# Fitting a minibinder to a DUF59 protein

The binder covers a mixed surface on its target, a DUF59 domain-containing protein from Phycisphaerae: a loop with both acidic and nonpolar side chains, a second loop bearing a tryptophan, and a helix rich in alanine and methionine. The binder has 73 residues and three helices, the third of which lies along this surface.

Target sequence: MTTIDTDALRDRVIAAIKTVKDPEIPVNLYDLGLIYELDINEQGEVHVTMTLTTPNCPVADALPSSVKEAVRQVDGVSKAAVELTWEPAWSPERLSEDGRAAMDMMGIDAANPSAGAKFTGLSVGRTPGSRRPGRG

Starting binder: SSEIVSLAERVLKYIKDNNVDVPPKLIERLERRAERIRNGDGDDGSDSEEDERELWYLIVKVALYIKEKLKSQ

Every structure and outcome here is computed, and none has been confirmed by experiment. Each mutant is made from the best design so far, called the incumbent, and compared with it. All swaps are in the binder.

## Mutant 1

Is predicted binding to the target enhanced by arginine in place of Ile59?

Prediction: No, greatly diminished. Ile59, on helix 3, only grazes the target's Met103 and Ile108. The mutant cannot be placed reliably on the target, so its contacts are unknown. A long, charged side chain is probably hard to accommodate in these nonpolar surroundings. The starting design remains the incumbent.

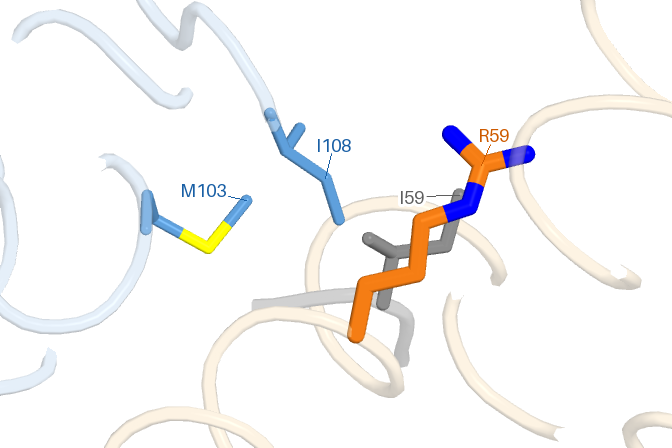
Arginine in place of Ile59 near the target's Met103 and Ile108, with the old side chain gray, the new one orange and target residues blue. These views use one predicted model apiece and draw its polar contacts as dashes; a bond that most other predictions lack is treated as absent in the text.

## Mutant 2

True or false: threonine in place of Arg29 would cost the binder some of its predicted binding.

Prediction: False; binding is retained. Arg29, on helix 2, forms a salt bridge with the target's Glu24, whereas threonine makes no lasting contact. The bridge may be worth little, or new packing elsewhere may cover its loss. The incumbent stays.

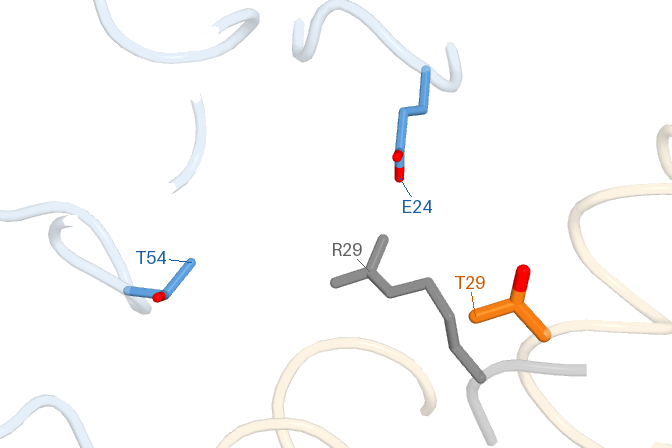
Threonine in place of Arg29, with the target's Glu24 and Thr54.

## Mutant 3

Compared with the incumbent, does tyrosine in place of Lys67 improve modelled binding?

Prediction: Yes, binding improves. Both side chains reach from helix 3 to the target's Ala102 and Met105. With the partners unchanged, a plausible reason is that a broad ring covers this nonpolar patch better than a flexible, charged chain. The binder's Leu7 and Ala63 also pick up contacts with the target's Phe119 and Met103, respectively. This mutant becomes the incumbent.

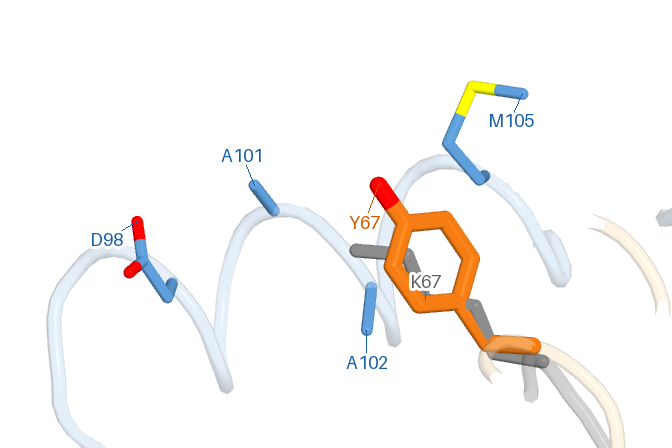
Tyrosine in place of Lys67, with the target's Asp98, Ala101, Ala102 and Met105.

## Mutant 4

Is predicted binding enhanced by aspartate in place of Arg29 together with methionine in place of Leu70?

Prediction: No, essentially unaltered. Aspartate turns the salt bridge with the target's Glu24 into a meeting of like charges, although the binder's Lys25 now pairs with that glutamate. On helix 3, Met70 rests against the target's Met105, where leucine has no stable contact. Gains and losses may cancel, and neither swap is kept.

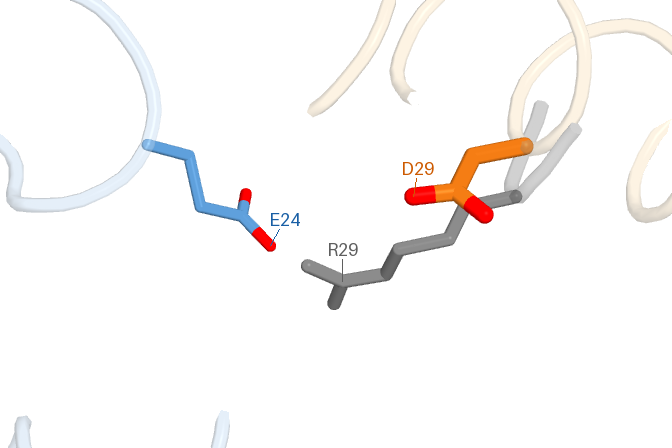
Aspartate in place of Arg29, with the target's Glu24.

## Mutant 5

True or false: leucine in place of Tyr67 would weaken predicted binding.

Prediction: True, and the loss is large. Leucine meets the same target residues as tyrosine, Ala102 and Met105, so the contacts alone do not explain the drop. Since tyrosine outperforms both lysine and leucine, its ring shape or hydroxyl probably supplies something that mere hydrophobicity cannot. Tyr67 stays.

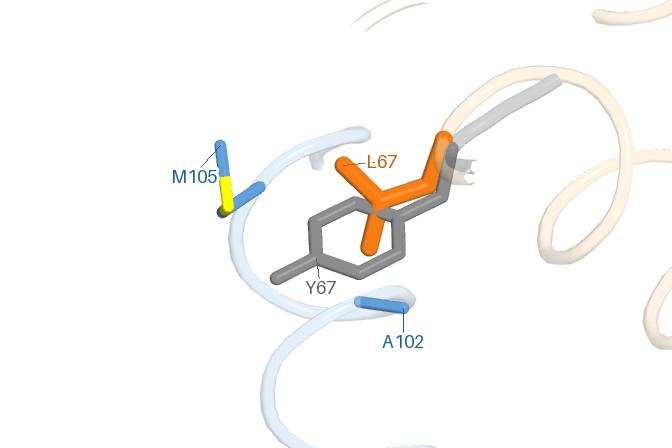
Leucine in place of Tyr67 by the target's Ala102 and Met105, with the old binder laid onto the new pose.

## Mutant 6

Against the incumbent, does the version with tyrosine in place of Asn18 have better computed binding?

Prediction: No, binding is on a par. Asn18, on helix 1, has no regular partner on the target, and tyrosine only brushes the target's Arg132. So glancing a touch seems to add little, and the swap is dropped.

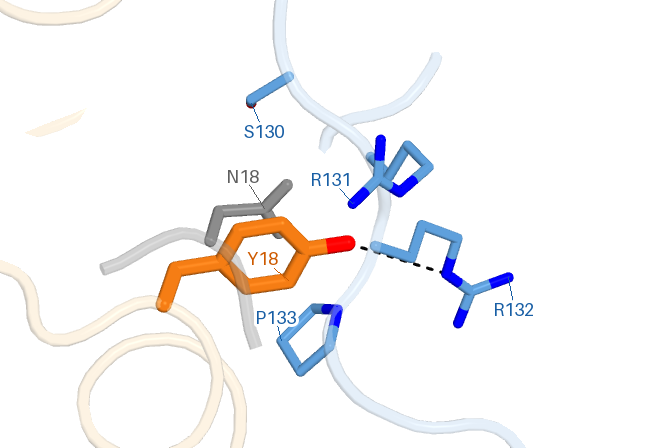
Tyrosine in place of Asn18, with the target's Ser130, Arg131, Arg132 and Pro133.

## Mutant 7

Is modelled binding enhanced by valine in place of Tyr14?

Prediction: No, essentially unaltered. In the incumbent, Tyr14 on helix 1 leans on the target's Phe119. The shorter valine loses this contact, as does the binder's Leu7, which suggests that packing against Phe119 is dispensable. Tyr14 remains.

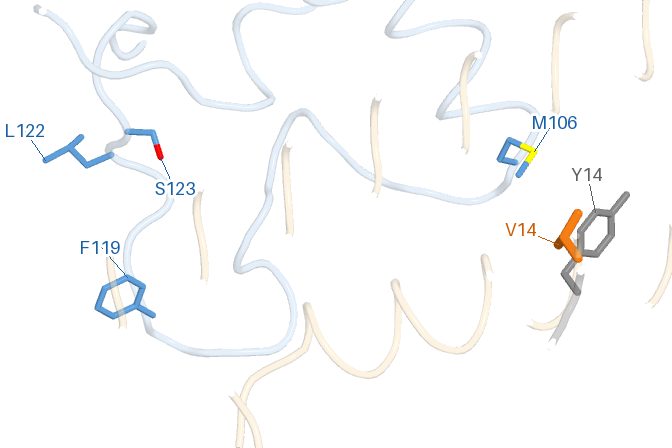
Valine in place of Tyr14, with the target's Met106, Phe119, Leu122 and Ser123.

## Mutant 8

True or false: arginine in place of Ile4, with phenylalanine in place of Val60, would cost some predicted binding.

Prediction: True, much binding is lost. Position 4, on helix 1, engages the target in neither form. Val60, on helix 3, sits against the target's Trp90 and Leu95, and phenylalanine reaches Pro92 and Met103 as well. However, the binder's Arg53 loses its hold on the target's Ala89 and Trp90. The ring may wedge the surfaces apart, or Arg4 may disturb the binder itself; the two effects cannot be separated. Both swaps are discarded.

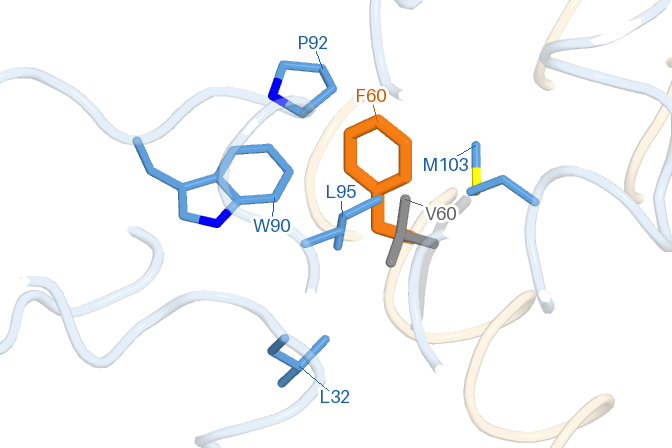
Phenylalanine in place of Val60, with the target's Leu32, Trp90, Pro92, Leu95 and Met103.

## Mutant 9

Compared with the incumbent, do tryptophans in place of both Lys61 and Tyr65 improve predicted binding?

Prediction: No, binding declines sharply. Lys61, on helix 3, forms salt bridges with the target's Asp22 and Glu24 while lying against Ile25 and Leu32. Tryptophan keeps those nonpolar contacts but makes neither bridge. One turn along, Trp65 retains tyrosine's contact with the target's Pro26 and trades Ile25 for Val27. Lost charge pairing is a likely cause, though either swap could contribute. Neither is kept.

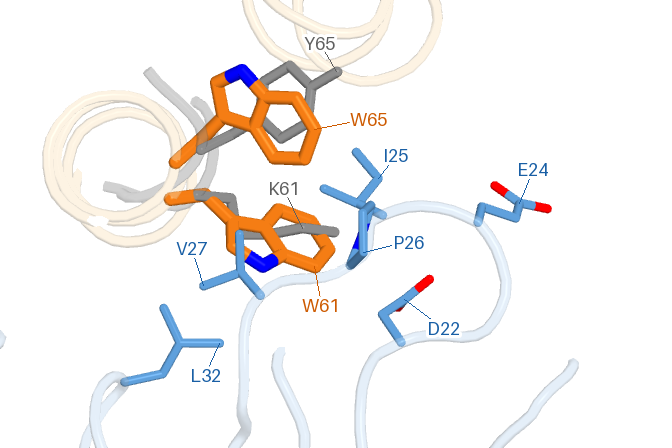
Tryptophans in place of Lys61 and Tyr65, with the target's Asp22, Glu24, Ile25, Pro26, Val27 and Leu32.

## Mutant 10

Is computed binding enhanced by threonine in place of Tyr65?

Prediction: No, diminished. Tyrosine lies against Ile25 and Pro26 in the target's acidic loop, which the small threonine merely skims. Other contacts slip too, including that of the binder's Leu26 with the target's Ile25. A side chain large enough to cover the loop appears to help seat this region. Tyr65 stays.

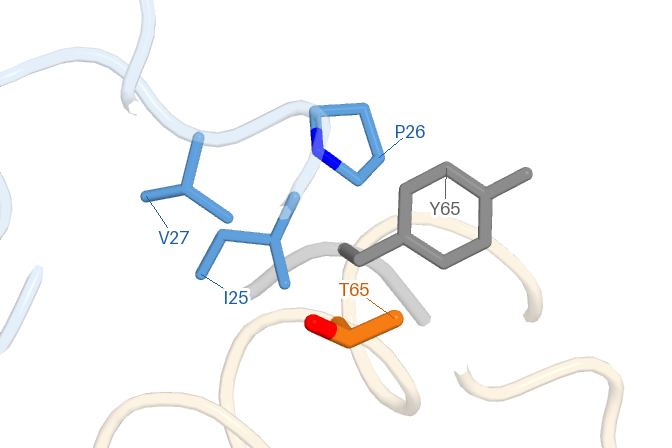
Threonine in place of Tyr65, with the target's Ile25, Pro26 and Val27.

## Mutant 11

True or false: alanine in place of Leu7, with tyrosine in place of Glu68, would cost some predicted binding.

Prediction: False; the binder gains binding. On helix 1, Ala7 keeps leucine's contact with the target's Ile108 but gives up Ala117 and Phe119. On helix 3, Glu68 holds a negative charge close to the target's Asp31, whereas Tyr68 hydrogen-bonds to Asp31 and Asn28 and rests on Val27. Exchanging repulsion for hydrogen bonds could explain the gain, but neither swap is tested alone. Both pass into the new incumbent.

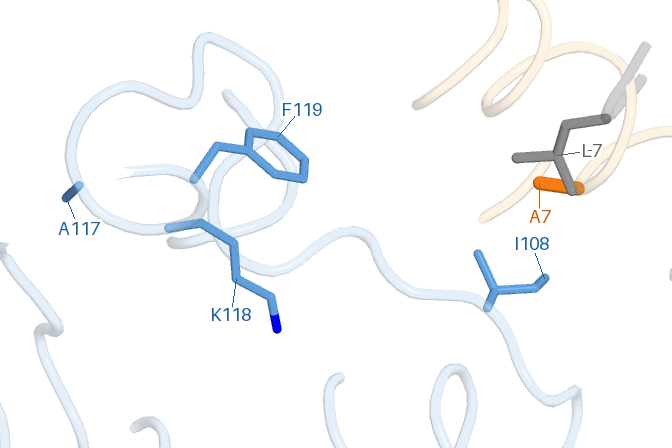
Alanine in place of Leu7, with the target's Ile108, Ala117, Lys118 and Phe119.

## Mutant 12

Relative to the incumbent, does phenylalanine in place of Tyr65 improve modelled binding?

Prediction: No, binding is on a par. Phenylalanine covers the target's Ile25 and Pro26 just as tyrosine does. Taken with the threonine result, this suggests that the ring does the work and the hydroxyl is optional. The incumbent keeps tyrosine.

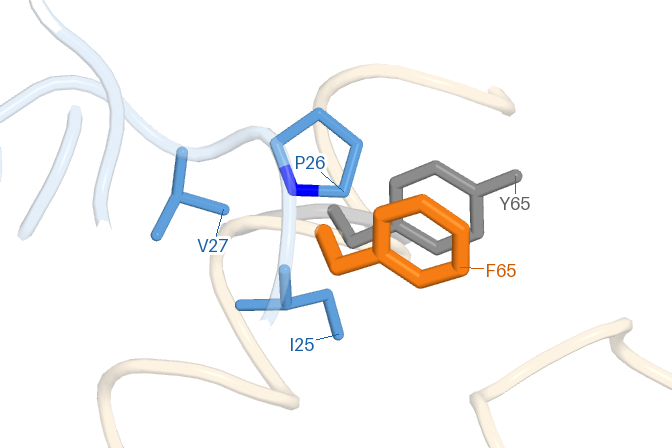
Phenylalanine in place of Tyr65, with the target's Ile25, Pro26 and Val27.

## Mutant 13

Is predicted binding enhanced by alanine in place of Val11?

Prediction: No, diminished. Val11, on helix 1, lightly touches the target's Met106 and Ile108. Alanine grazes only Met106, while the binder's Arg10 takes up contact with Ile108. These small shifts hardly explain the decline; valine may help hold the binder's own helices together. Val11 stays.

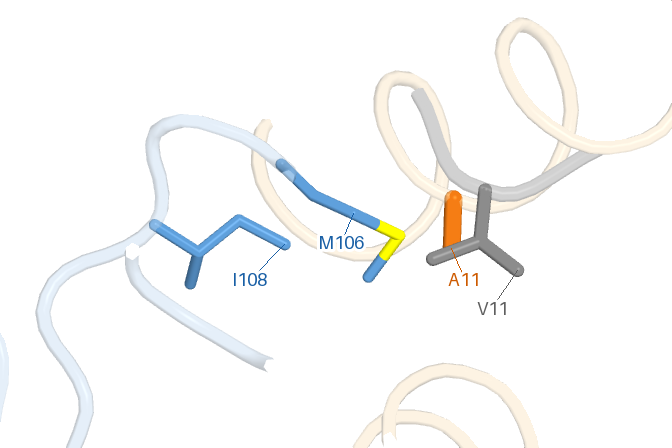
Alanine in place of Val11, with the target's Met106 and Ile108.

## Mutant 14

True or false: glutamine in place of Arg33 would reduce expected binding.

Prediction: False; binding is retained. Neither side chain at this helix 2 position makes lasting contact with the target, so the positive charge seems unimportant to the interface. The swap is not carried forward.

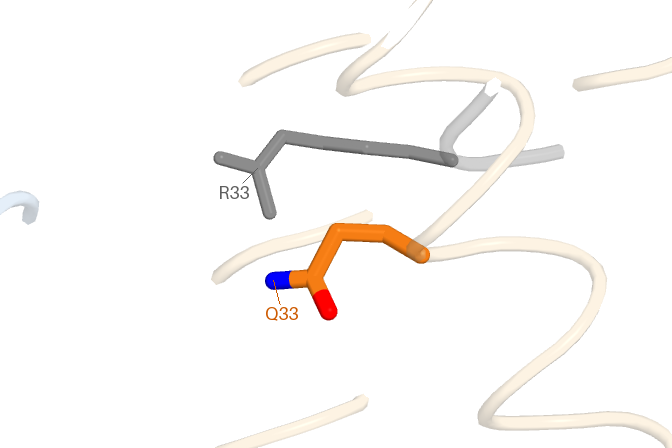
Glutamine in place of Arg33, with no target residue near enough to draw.

## Mutant 15

Compared with the incumbent, does glutamate in place of Gly45 give better predicted binding?

Prediction: No, the two are about level. Position 45 lies in a binder loop and has no target partner before or after the swap. The loop apparently tolerates the added side chain and charge. The incumbent stands.

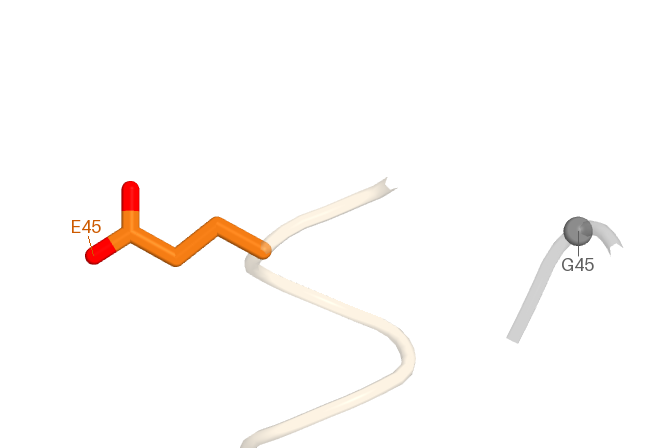
Glutamate in place of Gly45, with the old binder laid onto the new pose and no target residue near enough to draw.

## Mutant 16

Is modelled binding enhanced by isoleucine in place of Leu64?

Prediction: No, essentially unaltered. From helix 3, both isomers nestle among the target's Val27, Asp31, Leu32, Gly99 and Ala102. Some neighboring contacts rearrange, but the site seems to accept either branching pattern in a nonpolar side chain of this size. Leu64 remains.

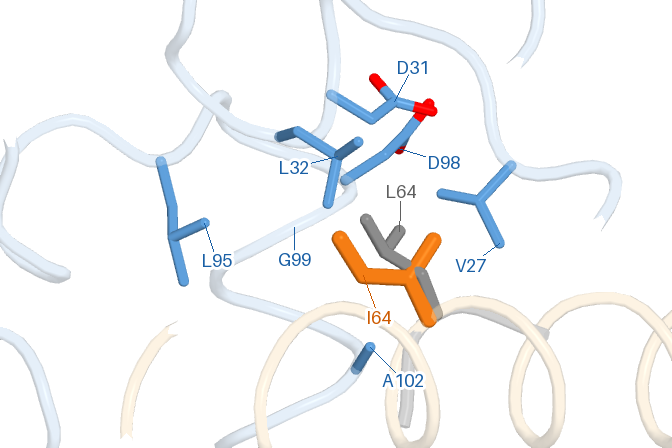
Isoleucine in place of Leu64, with the target's Val27, Asp31, Leu32, Gly99 and Ala102.

## Mutant 17

True or false: phenylalanine in place of Lys61 would cost the binder some of its predicted binding.

Prediction: True, a great deal is lost. Phenylalanine still touches the target's Asp22, Ile25 and Leu32, but cannot form lysine's salt bridges with Asp22 and Glu24. The binder's Arg29 also loses its bridge to Glu24. A ring here probably crowds the acidic groups without balancing their charge, a reading that also fits the mutant containing Trp61. Lys61 stays.

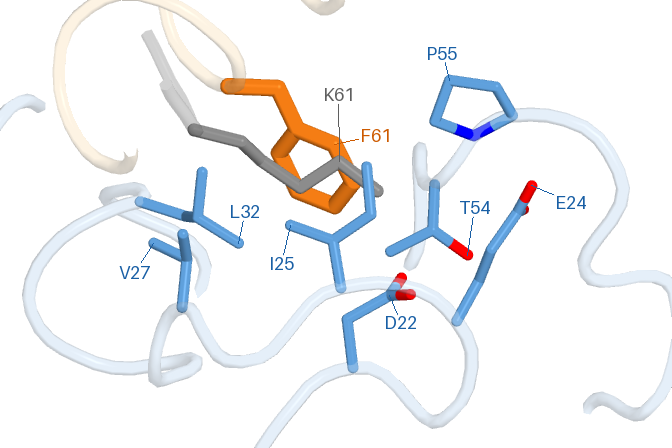
Phenylalanine in place of Lys61, with the target's Asp22, Glu24, Ile25, Val27 and Leu32.

## The best design

The best design is mutant 11, which carries alanine in place of Leu7 and tyrosines in place of Lys67 and Glu68. Its predicted binding is far better than that of the starting design, and its interface is modelled with confidence.

Final binder: SSEIVSAAERVLKYIKDNNVDVPPKLIERLERRAERIRNGDGDDGSDSEEDERELWYLIVKVALYIYYKLKSQ

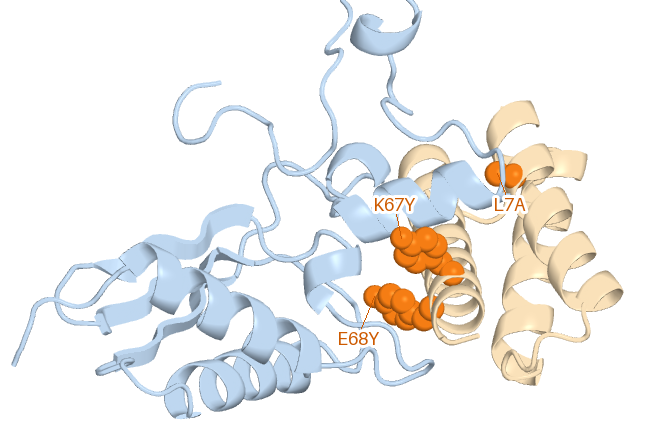
The whole final complex, with the target pale blue, the binder pale orange and the side chains that differ from the start as orange spheres.

## What this target wants from a binder

The predictions favor an interface carried by helix 3. At binder position 61 they favor lysine, whose charge pairs with the target's Asp22 and Glu24. At 65 they favor tyrosine or phenylalanine over the target's Ile25 and Pro26, and at 67 tyrosine over its Ala102 and Met105. Leucine and isoleucine serve about equally at 64. Tyrosine at 68, hydrogen-bonded to the target's Asn28 and Asp31, is favored in combination with alanine at 7. The binder's Trp56, Tyr57 and Val60 gather around the target's Trp90, though the first two are never varied.

The predictions argue against arginine at binder position 59, an aromatic ring at 61, threonine at 65, leucine at 67 and alanine at 11. Phenylalanine at 60 is suspect, although it is tried only alongside arginine at 4. The swaps at 14, 18, 29, 33, 45 and 70 make little difference. Overall, the modelled interface favors close-fitting side chains over the target's nonpolar patches, with a positive charge kept at its acidic loop.